User: How can an antibody grip a surface that mixes glutamates, which are costly to take out of water, with tyrosines, which suit both nonpolar packing and hydrogen bonding? The site is a largely helical face of an HMA domain-containing protein from Corynebacterium, and the binder is an Fv.

Target: MTKNYRFEGPTDTNSVDTLQAEVSQVLGTQGVDINAETKVMRVTGEGFTDEQIEYAVEYAGFSLIDA

Starting Fv: VH: QVQLVQSGAEVKKPGASVKVSCKASGYTFTDYLMHWVRQAPGQGLEWMGYINIKSGKGKYNEKFRGKATMTSDTSASTAYMELSSLRSDDTAVYYCARNSKDSRGIEYWGQGTTVTVSS VL: DIVMTQSPSTLSASVGDRVTITCKASQDVSYRLAWYQQKPGKAPKLLISDKNRLESGVPSRFSGSGSGTEFTLTISSLQPDDFATYFCQQNVNYHITFGQGTKLEIK

The two are predicted to dock like this:
């Protein structure tokens, strides 16, 4: 499955790399693609949940935005 | 250097509430979560949840949902935890703690706030 | 909840001994295991994160190993400062649980 998440938080490269690393470690994720300009993260895989993604995003210093 | 300084010890009667403060310094307050952990006398550590300082949203261990309310004041670099409807088994040391950026360990801890609930 | 069980509950040892503390998880926690030291009246101190990553300022006599459901903390040569209570902690699913603690006492 593929899901898109809108986020808010720091825009520097190190922070975005941290976000990608943390989300990539969520069980069931197979791909994470972050567009820092549009502030959209696309997650592909099977068995991950929105709640698991939100925890990972928050641990990286970001917040999810409801769309 | 990172420092978390908590408010002083509290003695309360059953049914009262208490609000513990945790003042942070030495880092960007909004870039990290603030966890709360309790330790009853002679017992182990129990994770209560965290607040996302950037969004103001708390994520709670279900055991403490309705008991604990986590808030923050970004302008004062201070996190708060309010405990309601206190019972004697709420007697514990309450810690605020900041997570690591690049691991899932809890790197920095406040000194703890002792809350005693007695009739 | 993921239950973390430590053994032994109390360990008596002498300065210079090699000691090992075990932590077992009720389900797979991968490598997301941390170890803490706590002295009476003080907050816990993070020693090791991600099963074997030694935190800054922690002496090299401390080491961690294991994976999945079974983990160990090893102190290679016990020093007087090491008498304390030790906790393991998992965070594989962002719902933190701690072990019940192991009290390390001077023999």
């Amino acid at each position: 499955m593929t899901k898109n998440y809108r986020f808010e938080g720091p825009t520097d490269t190190n922070s975005v790399d941290t976000l990608q690393a943390e989300v990539s470690q969520v069980l069931g994720t197979q791909g994470v693609d972050i567009n820092a300009e549009t502030k959209v993260m696309r997650v592909t895989g099977e068995g991950f949940t929105d709640e698991q993604i939100e925890y990972a995003v928050e641990y990286a210093g970001f917040s999810l935005i409801d769309a | 250097q990172v420092q978390l300084v908590q408010s002083g010890a509290e003695v309360k009667k059953p049914g009262a509430s208490v609000k513990v403060s945790c003042k942070a310094s030495g880092y960007t307050f909004t870039d990290y979560l603030m966890h709360w952990v309790r330790q009853a006398p002679g017992q182990g550590l129990e994770w209560m949840g965290y607040i996302n300082i950037k969004s103001g949203k708390g994520k709670y261990n279900e055991k403490f949902r309705g008991k604990a309310t986590m808030t923050s004041d970004t302008s004062a670099s201070t996190a708060y935890m309010e405990l309601s409807s206190l019972r004697s088994d709420d007697t514990a040391v309450y810690y605020c703690a900041r997570n690591s950026k690049d691991s899932r360990g809890i790197e920095y801890w406040g000194q703890g706030t002792t809350v005693t609930v007695s009739s | 909840d993921i239950v973390m069980t430590q053994s032994p509950s109390t360990l008596s040892a002498s300065v210079g001994d090699r000691v090992t503390i075990t932590c077992k998880a009720s389900q797979d926690v991968s490598y997301r295991l941390a170890w803490y030291q706590q002295k009476p009246g003080k907050a816990p101190k993070l020693l090791i994160s991600d099963k074997n990553r030694l935190e800054s300022g922690v002496p090299s006599r401390f080491s961690g190993s294991g994976s999945g459901t079974e983990f160990t903390l090893t102190i290679s040569s016990l020093q007087p400062d090491d008498f304390a209570t030790y906790f393991c902690q998992q965070n594989v699913n962002y719902h933190i649980t701690f072990g019940q603690g192991t009290k390390l006492e001077i023999k």

Advisor: All structures and effects here are computed, not measured. H: and L: mark the binder's heavy and light chains, each numbered sequentially; target residues have no prefix.

Initially, H:K57, H:K59 and H:R104 form salt bridges with the glutamates, while H:L33, H:Y50 and L:Y94 pack around Y55, E58 and Y59.

User: Is the variant with K to G at position H:54 and Y to P at position L:94 a stronger binder than the starting design?

Advisor: No, it is predicted to be about equivalent, so the start remains the running best. Glycine gives up packing on G9 and F62. Proline keeps Y55 but loses A56, Y59 and a hydrogen bond to E22. The pose shifts and the heavy chain's third loop gains contacts with Y59, which may compensate.

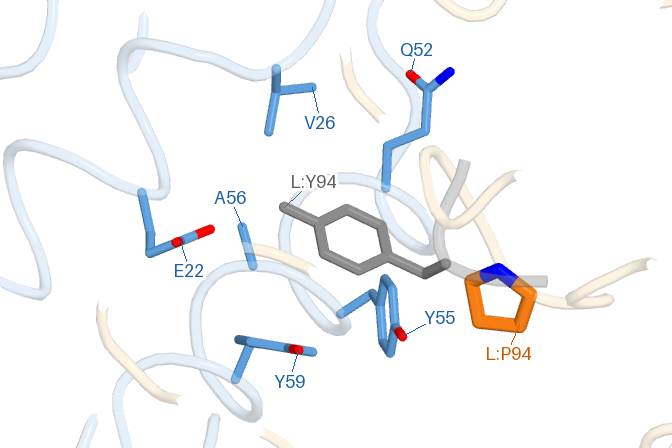
Y to P at position L:94, with the old side chain gray, the new one orange, and target residues including E22, Y55 and Y59 blue. Only one of the repeated predictions is pictured each time, with dashes for its possible hydrogen bonds; a bond that most other predictions lack is treated as absent in the text.

User: Do L to Y at position H:33 and K to R at position H:101 bring about stronger binding?

Advisor: No, predicted binding weakens greatly. H:L33 rests against E58 and Y59, whereas H:K101 only grazes T18. Tyrosine may be too bulky here, but the variant has no reliable pose to check.

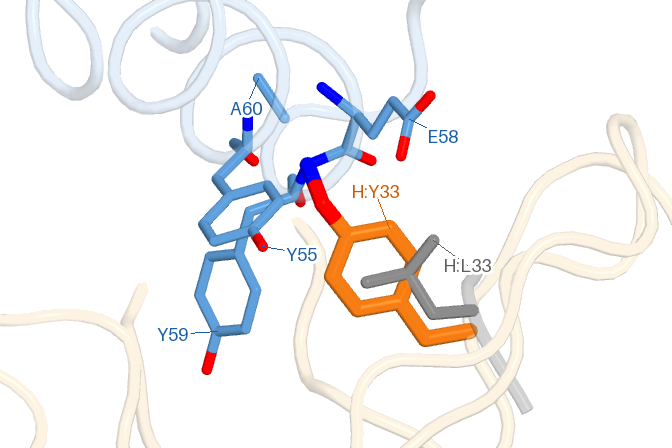
L to Y at position H:33, beside E58 and Y59.

User: After L to Q at position H:33 and N to R at position H:52, does the Fv bind more or less avidly?

Advisor: Far less avidly, the prediction suggests. The substitutions put at risk both leucine's packing and asparagine's hydrogen bonds to S63 and the F62 backbone. Where the new side chains settle is uncertain.

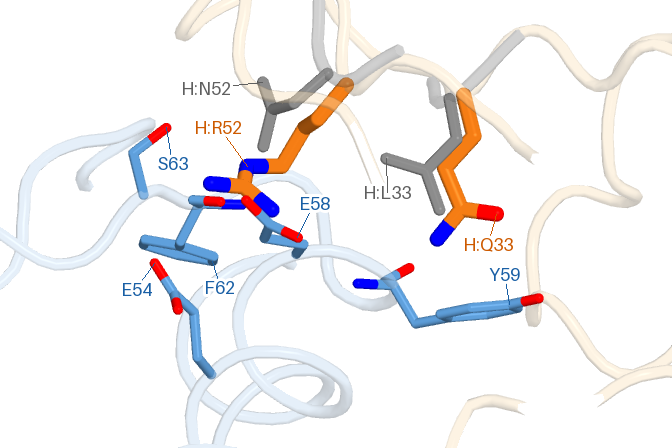
L to Q at position H:33 and N to R at position H:52, laid onto the earlier pose near E58, Y59, F62 and S63.

User: Do R to L at position L:32 and Y to W at position L:94 make a stronger binder?

Advisor: No, a weaker one is predicted, with no dependable pose. Leucine's side chain cannot reproduce arginine's hydrogen bond to Q25, and tryptophan may fit poorly where tyrosine meets E22, Y55, A56 and Y59.

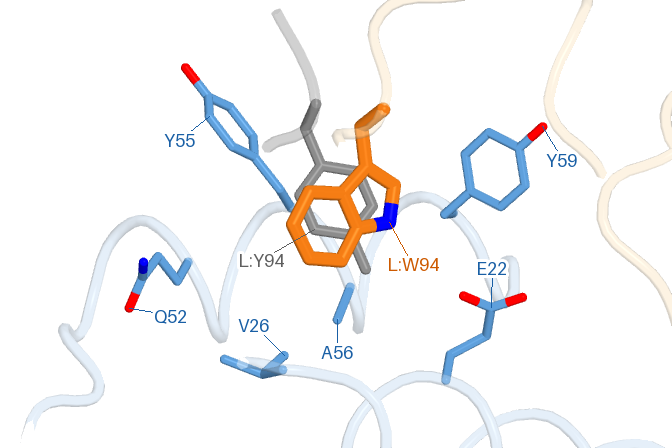
Y to W at position L:94, near E22, Y55 and Y59.

User: Do K to S at position H:59 and Y to P at position L:94 strengthen binding?

Advisor: No, modelled binding weakens, and the placement is unclear. H:K59 pairs with E54 and E58 and lies against Y55, jobs that short, neutral serine is unlikely to fill. Since the first step tolerates this proline, suspicion falls on serine, though it is not isolated.

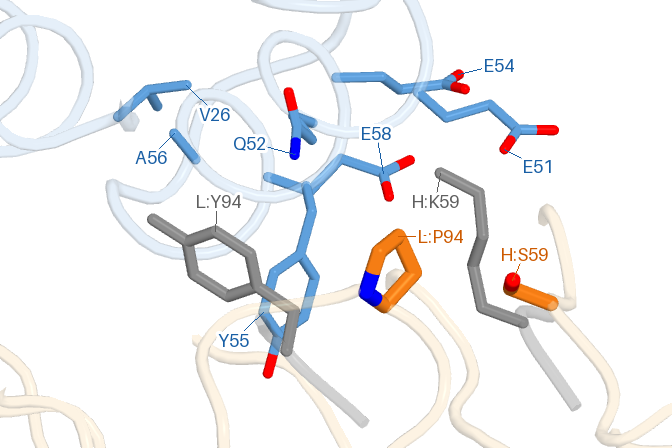
K to S at position H:59 and Y to P at position L:94, with E54, Y55 and E58.

User: After R to H at position H:104 and Y to F at position L:94, is binding more or less avid?

Advisor: Much less avid, by prediction. Both original residues engage E22, through a salt bridge and a hydrogen bond respectively. Histidine is mostly neutral and phenylalanine has no hydroxyl, so E22 may lose both partners, although no trustworthy pose confirms it.

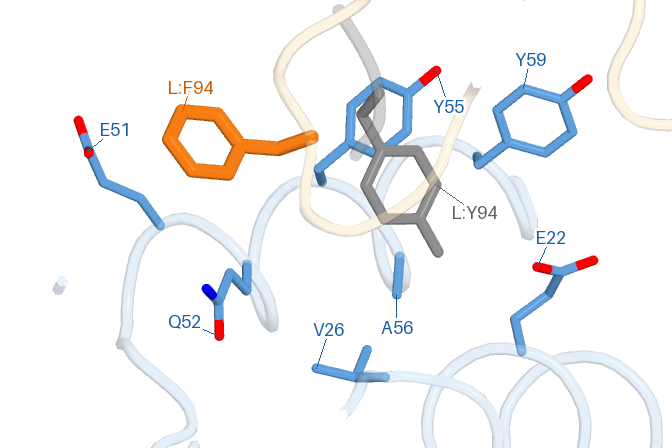
Y to F at position L:94, near E22, Y55 and Y59.

User: Is the variant with R to P at position H:104 and Y to N at position L:94 stronger than the running best?

Advisor: No, it is predicted to be weaker. Its geometry is unresolved, but proline cannot supply the charge facing E22, and asparagine offers less packing surface than tyrosine.

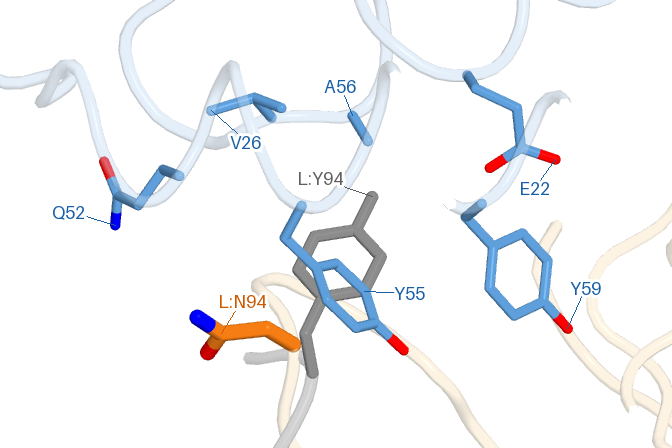
Y to N at position L:94, with E22, Y55 and A56.

User: Do K to N at position H:57 and R to H at position L:32 bring about stronger binding?

Advisor: No, computed binding roughly matches the running best. Histidine preserves the hydrogen bond to Q25. The salt bridge from H:57 to E54 disappears and seems dispensable, perhaps because H:K59 also pairs with E54.

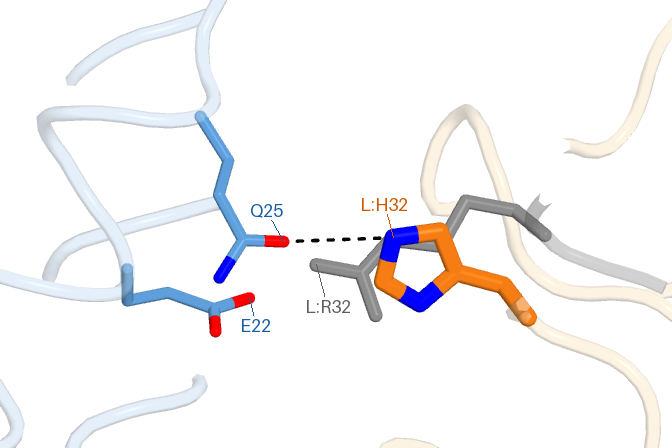
R to H at position L:32, beside E22 and Q25.

User: After N to Q at position H:99 and I to L at position L:96, does the Fv bind more or less avidly?

Advisor: Far more avidly in the prediction, and both substitutions enter the running best. Asparagine only brushes Y59; glutamine, one methylene longer, packs against it and hydrogen bonds to Y55. L:96 merely trades a faint contact with Y59 for one with Y55.

The backbones of H:S100 and H:S103 also gain hydrogen bonds to Y59, while H:Y50 shifts its packing from Y59 to E58, H:K57 loses E54 and H:K59 leaves Y55. Glutamine's reach is a plausible explanation, but the credit belongs to the pair.

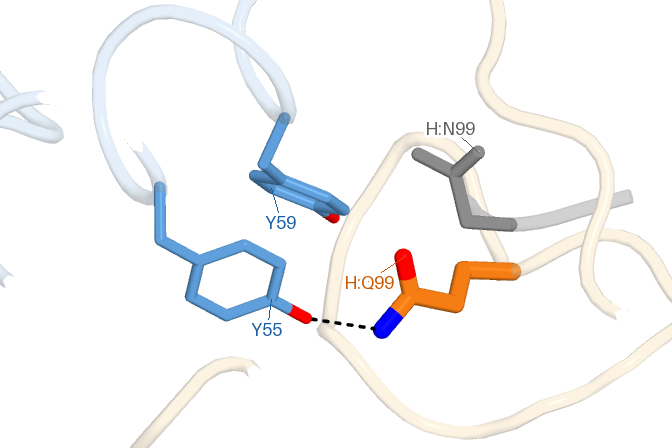
N to Q at position H:99, with Y55 and Y59.

User: Do K to R at position H:101 and R to K at position H:104 make a stronger binder?

Advisor: No, a weaker one is expected. H:R101 turns a faint contact into hydrogen bonds with Y59 and packing on A60. H:K104 keeps the E22 salt bridge and contact with Y59, but lacks the packing on Y55 that arginine now provides. Arginine's broad, flat end may matter as well as its charge.

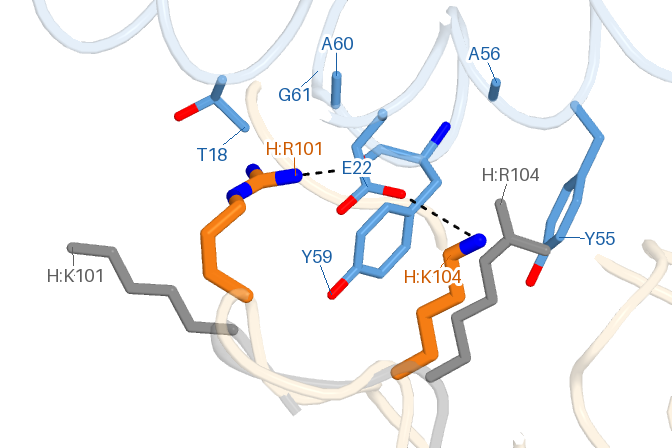
K to R at position H:101 and R to K at position H:104, near E22, Y55, Y59 and A60.

User: Do Q to M at position H:99 and N to T at position L:93 strengthen binding?

Advisor: No, predicted binding falls sharply. Methionine still lies against Y59 but loses the hydrogen bond to Y55, while L:93 hardly reaches Y55 either way. H:N52 also loses its bond to the F62 backbone. New contacts from H:K54 and L:N91 apparently fail to compensate.

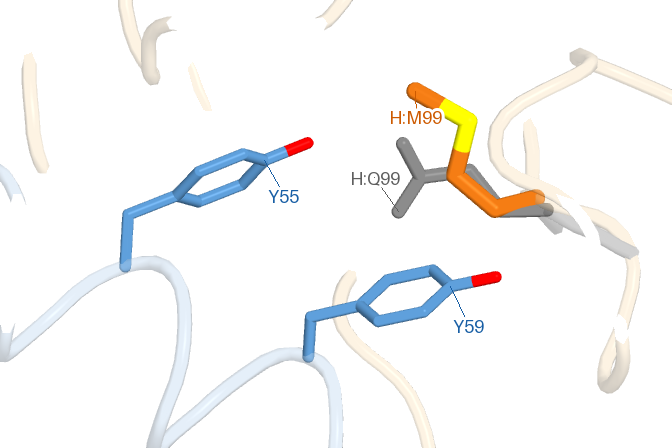
Q to M at position H:99, beside Y55 and Y59.

User: After N to Y at position H:52 and K to G at position H:54, is binding more or less avid?

Advisor: Far less avid, as modelled, and no convincing pose emerges. H:N52 hydrogen bonds to E58 and the F62 backbone, and H:K54 rests on G9. The first step tolerates this glycine, so a large ring replacing the compact amide is the likelier cause.

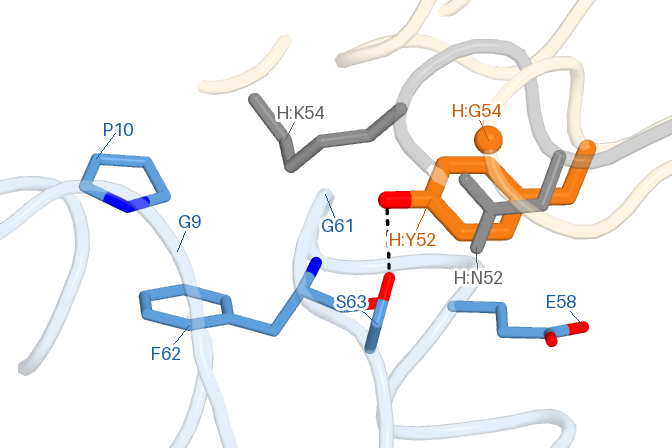
N to Y at position H:52 and K to G at position H:54, near G9, E58 and F62.

User: Is the variant with S to Y at position H:55 and R to D at position H:104 a stronger binder?

Advisor: No, it is predicted to be much weaker. Tyrosine packs against E8, F62 and S63, where serine makes little contact. However, aspartate loses arginine's hold on E22, Y55 and Y59, and H:N52 loses its hydrogen bonds. The acidic surface may well repel the new negative charge.

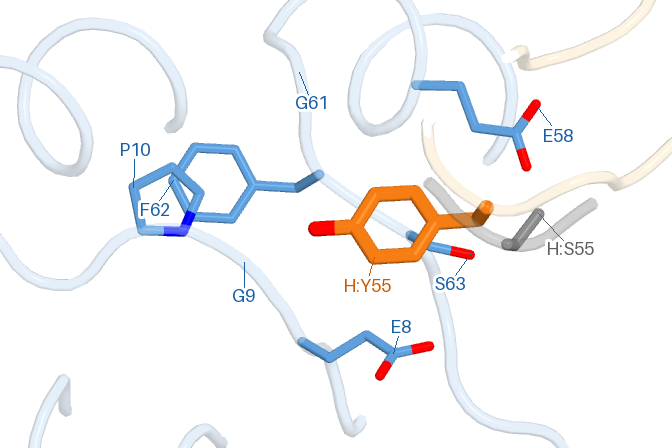
S to Y at position H:55, with E8, F62 and S63.

User: Do Q to M at position H:99 and D to M at position H:102 bring about stronger binding?

Advisor: No, predicted binding stays about level. H:M99 again keeps Y59 without bonding to Y55, and H:102 loses its slight touch on Y59. The pose shifts, exchanging backbone bonds to Y59 for contacts from H:Y50, H:K54 and H:K59. Losing glutamine's hydrogen bond therefore cannot by itself explain the earlier methionine variant's drop.

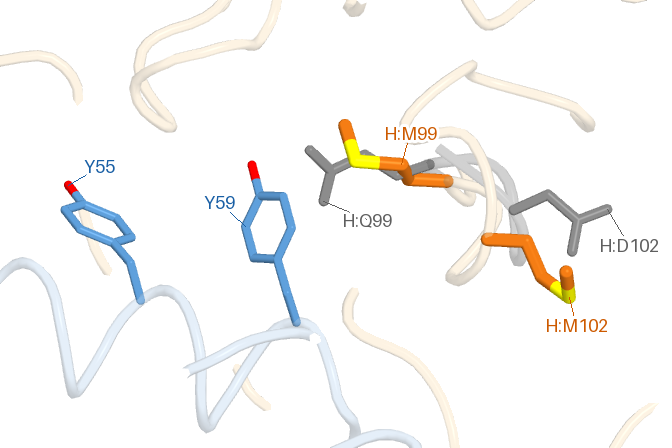
Q to M at position H:99 and D to M at position H:102, with Y55 and Y59.

User: After Y to F at position L:31 and Y to P at position L:94, does the Fv bind more or less avidly?

Advisor: More avidly, it is predicted, and this becomes the running best. L:F31 packs against Q25 instead of hydrogen bonding, and L:R32 loses its bond there too. Proline drops tyrosine's contacts with E51 but keeps Y55, against which L:L96 now packs. A snugger fit around Y55 may help, though the contacts do not clearly explain the gain.

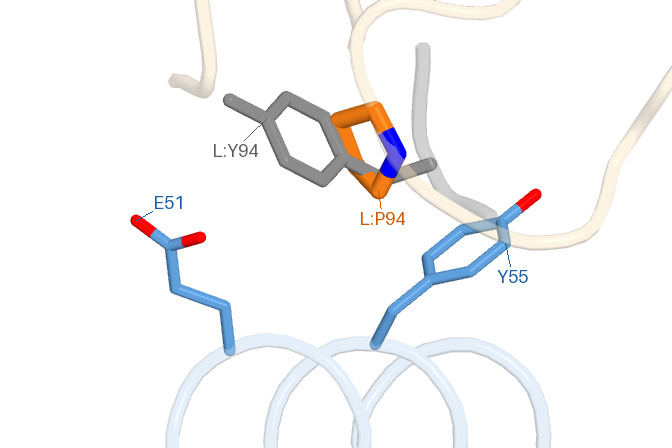
Y to P at position L:94, beside E51 and Y55.

User: Do V to Y at position L:92 and N to V at position L:93 make a stronger binder?

Advisor: Yes, a stronger one is predicted, and both carry forward. Where valine only skims Y55, L:Y92 packs against L27 and Q52 and hydrogen bonds to the L27 backbone. L:V93 keeps Q52 and adds E51, while L:R32 regains its bond to Q25. The broader contact area probably helps.

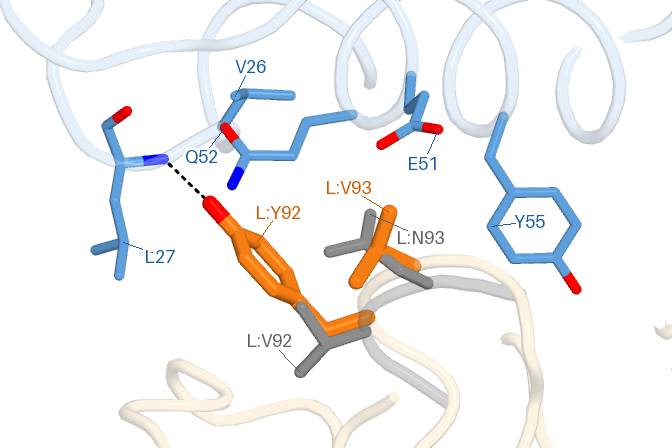
V to Y at position L:92 and N to V at position L:93, near L27, E51 and Q52.

User: Do S to I at position H:100 and Y to L at position L:92 strengthen binding?

Advisor: No, computed binding weakens. H:100 bonds to Y59 through its backbone, and isoleucine preserves that. Leucine loses the hydrogen bond and packing at L27 and scarcely reaches Q52, while L:D28 also leaves L27. This points toward the missing tyrosine without isolating it.

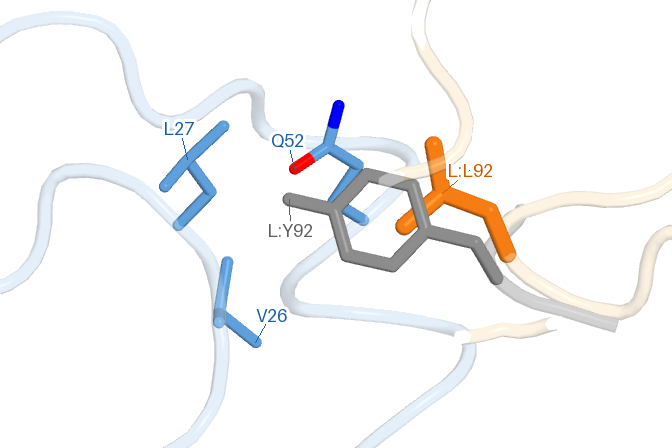
Y to L at position L:92, with V26, L27 and Q52.

User: After D to T at position H:102 and D to M at position L:28, is binding more or less avid?

Advisor: Apparently neither; predicted binding looks unchanged, and the running best stands. H:102 only grazes Y59 in either form, and L:M28 touches L27 more lightly than aspartate does. Both positions seem peripheral.

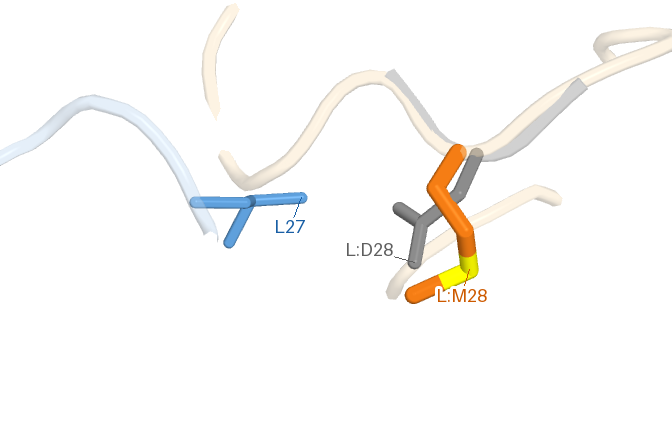
D to M at position L:28, beside L27.

User: Which design is best overall, and what does this target want from a binder?

Advisor: The best design is: VH: QVQLVQSGAEVKKPGASVKVSCKASGYTFTDYLMHWVRQAPGQGLEWMGYINIKSGKGKYNEKFRGKATMTSDTSASTAYMELSSLRSDDTAVYYCARQSKDSRGIEYWGQGTTVTVSS VL: DIVMTQSPSTLSASVGDRVTITCKASQDVSFRLAWYQQKPGKAPKLLISDKNRLESGVPSRFSGSGSGTEFTLTISSLQPDDFATYFCQQNYVPHLTFGQGTKLEIK

It carries H:Q99, L:F31, L:Y92, L:V93, L:P94 and L:L96, and is predicted to bind far better than the start, with a confidently modelled interface.

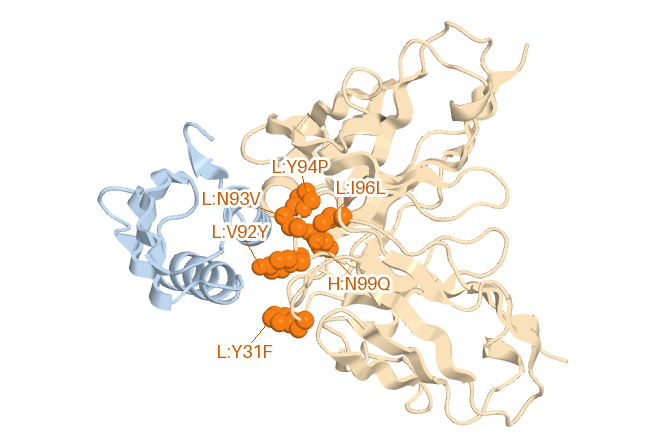
The final complex, with the target pale blue, the binder pale orange and side chains that differ from the start as orange spheres.

Because the substitutions come in pairs, individual preferences are inferences. The predictions favor surrounding Y55 and Y59 with packing and hydrogen bonds, using glutamine at H:99, the neighbouring loop backbone, and nonpolar L:P94 and L:L96. Proline accompanies a gain only in this setting, alongside L:F31. For the glutamates, they favor arginine at H:104 facing E22, lysine at H:59 facing E54, and leucine at H:33, tyrosine at H:50 and a small amide at H:52 around E58. Toward L27, E51 and Q52, they favor a hydrogen-bonding aromatic at L:92 with valine beside it.

They give no clear reward for removing peripheral acids, and they disfavor bulky residues at H:52, tyrosine or glutamine at H:33, leucine at L:92, and replacing H:R104, even with lysine.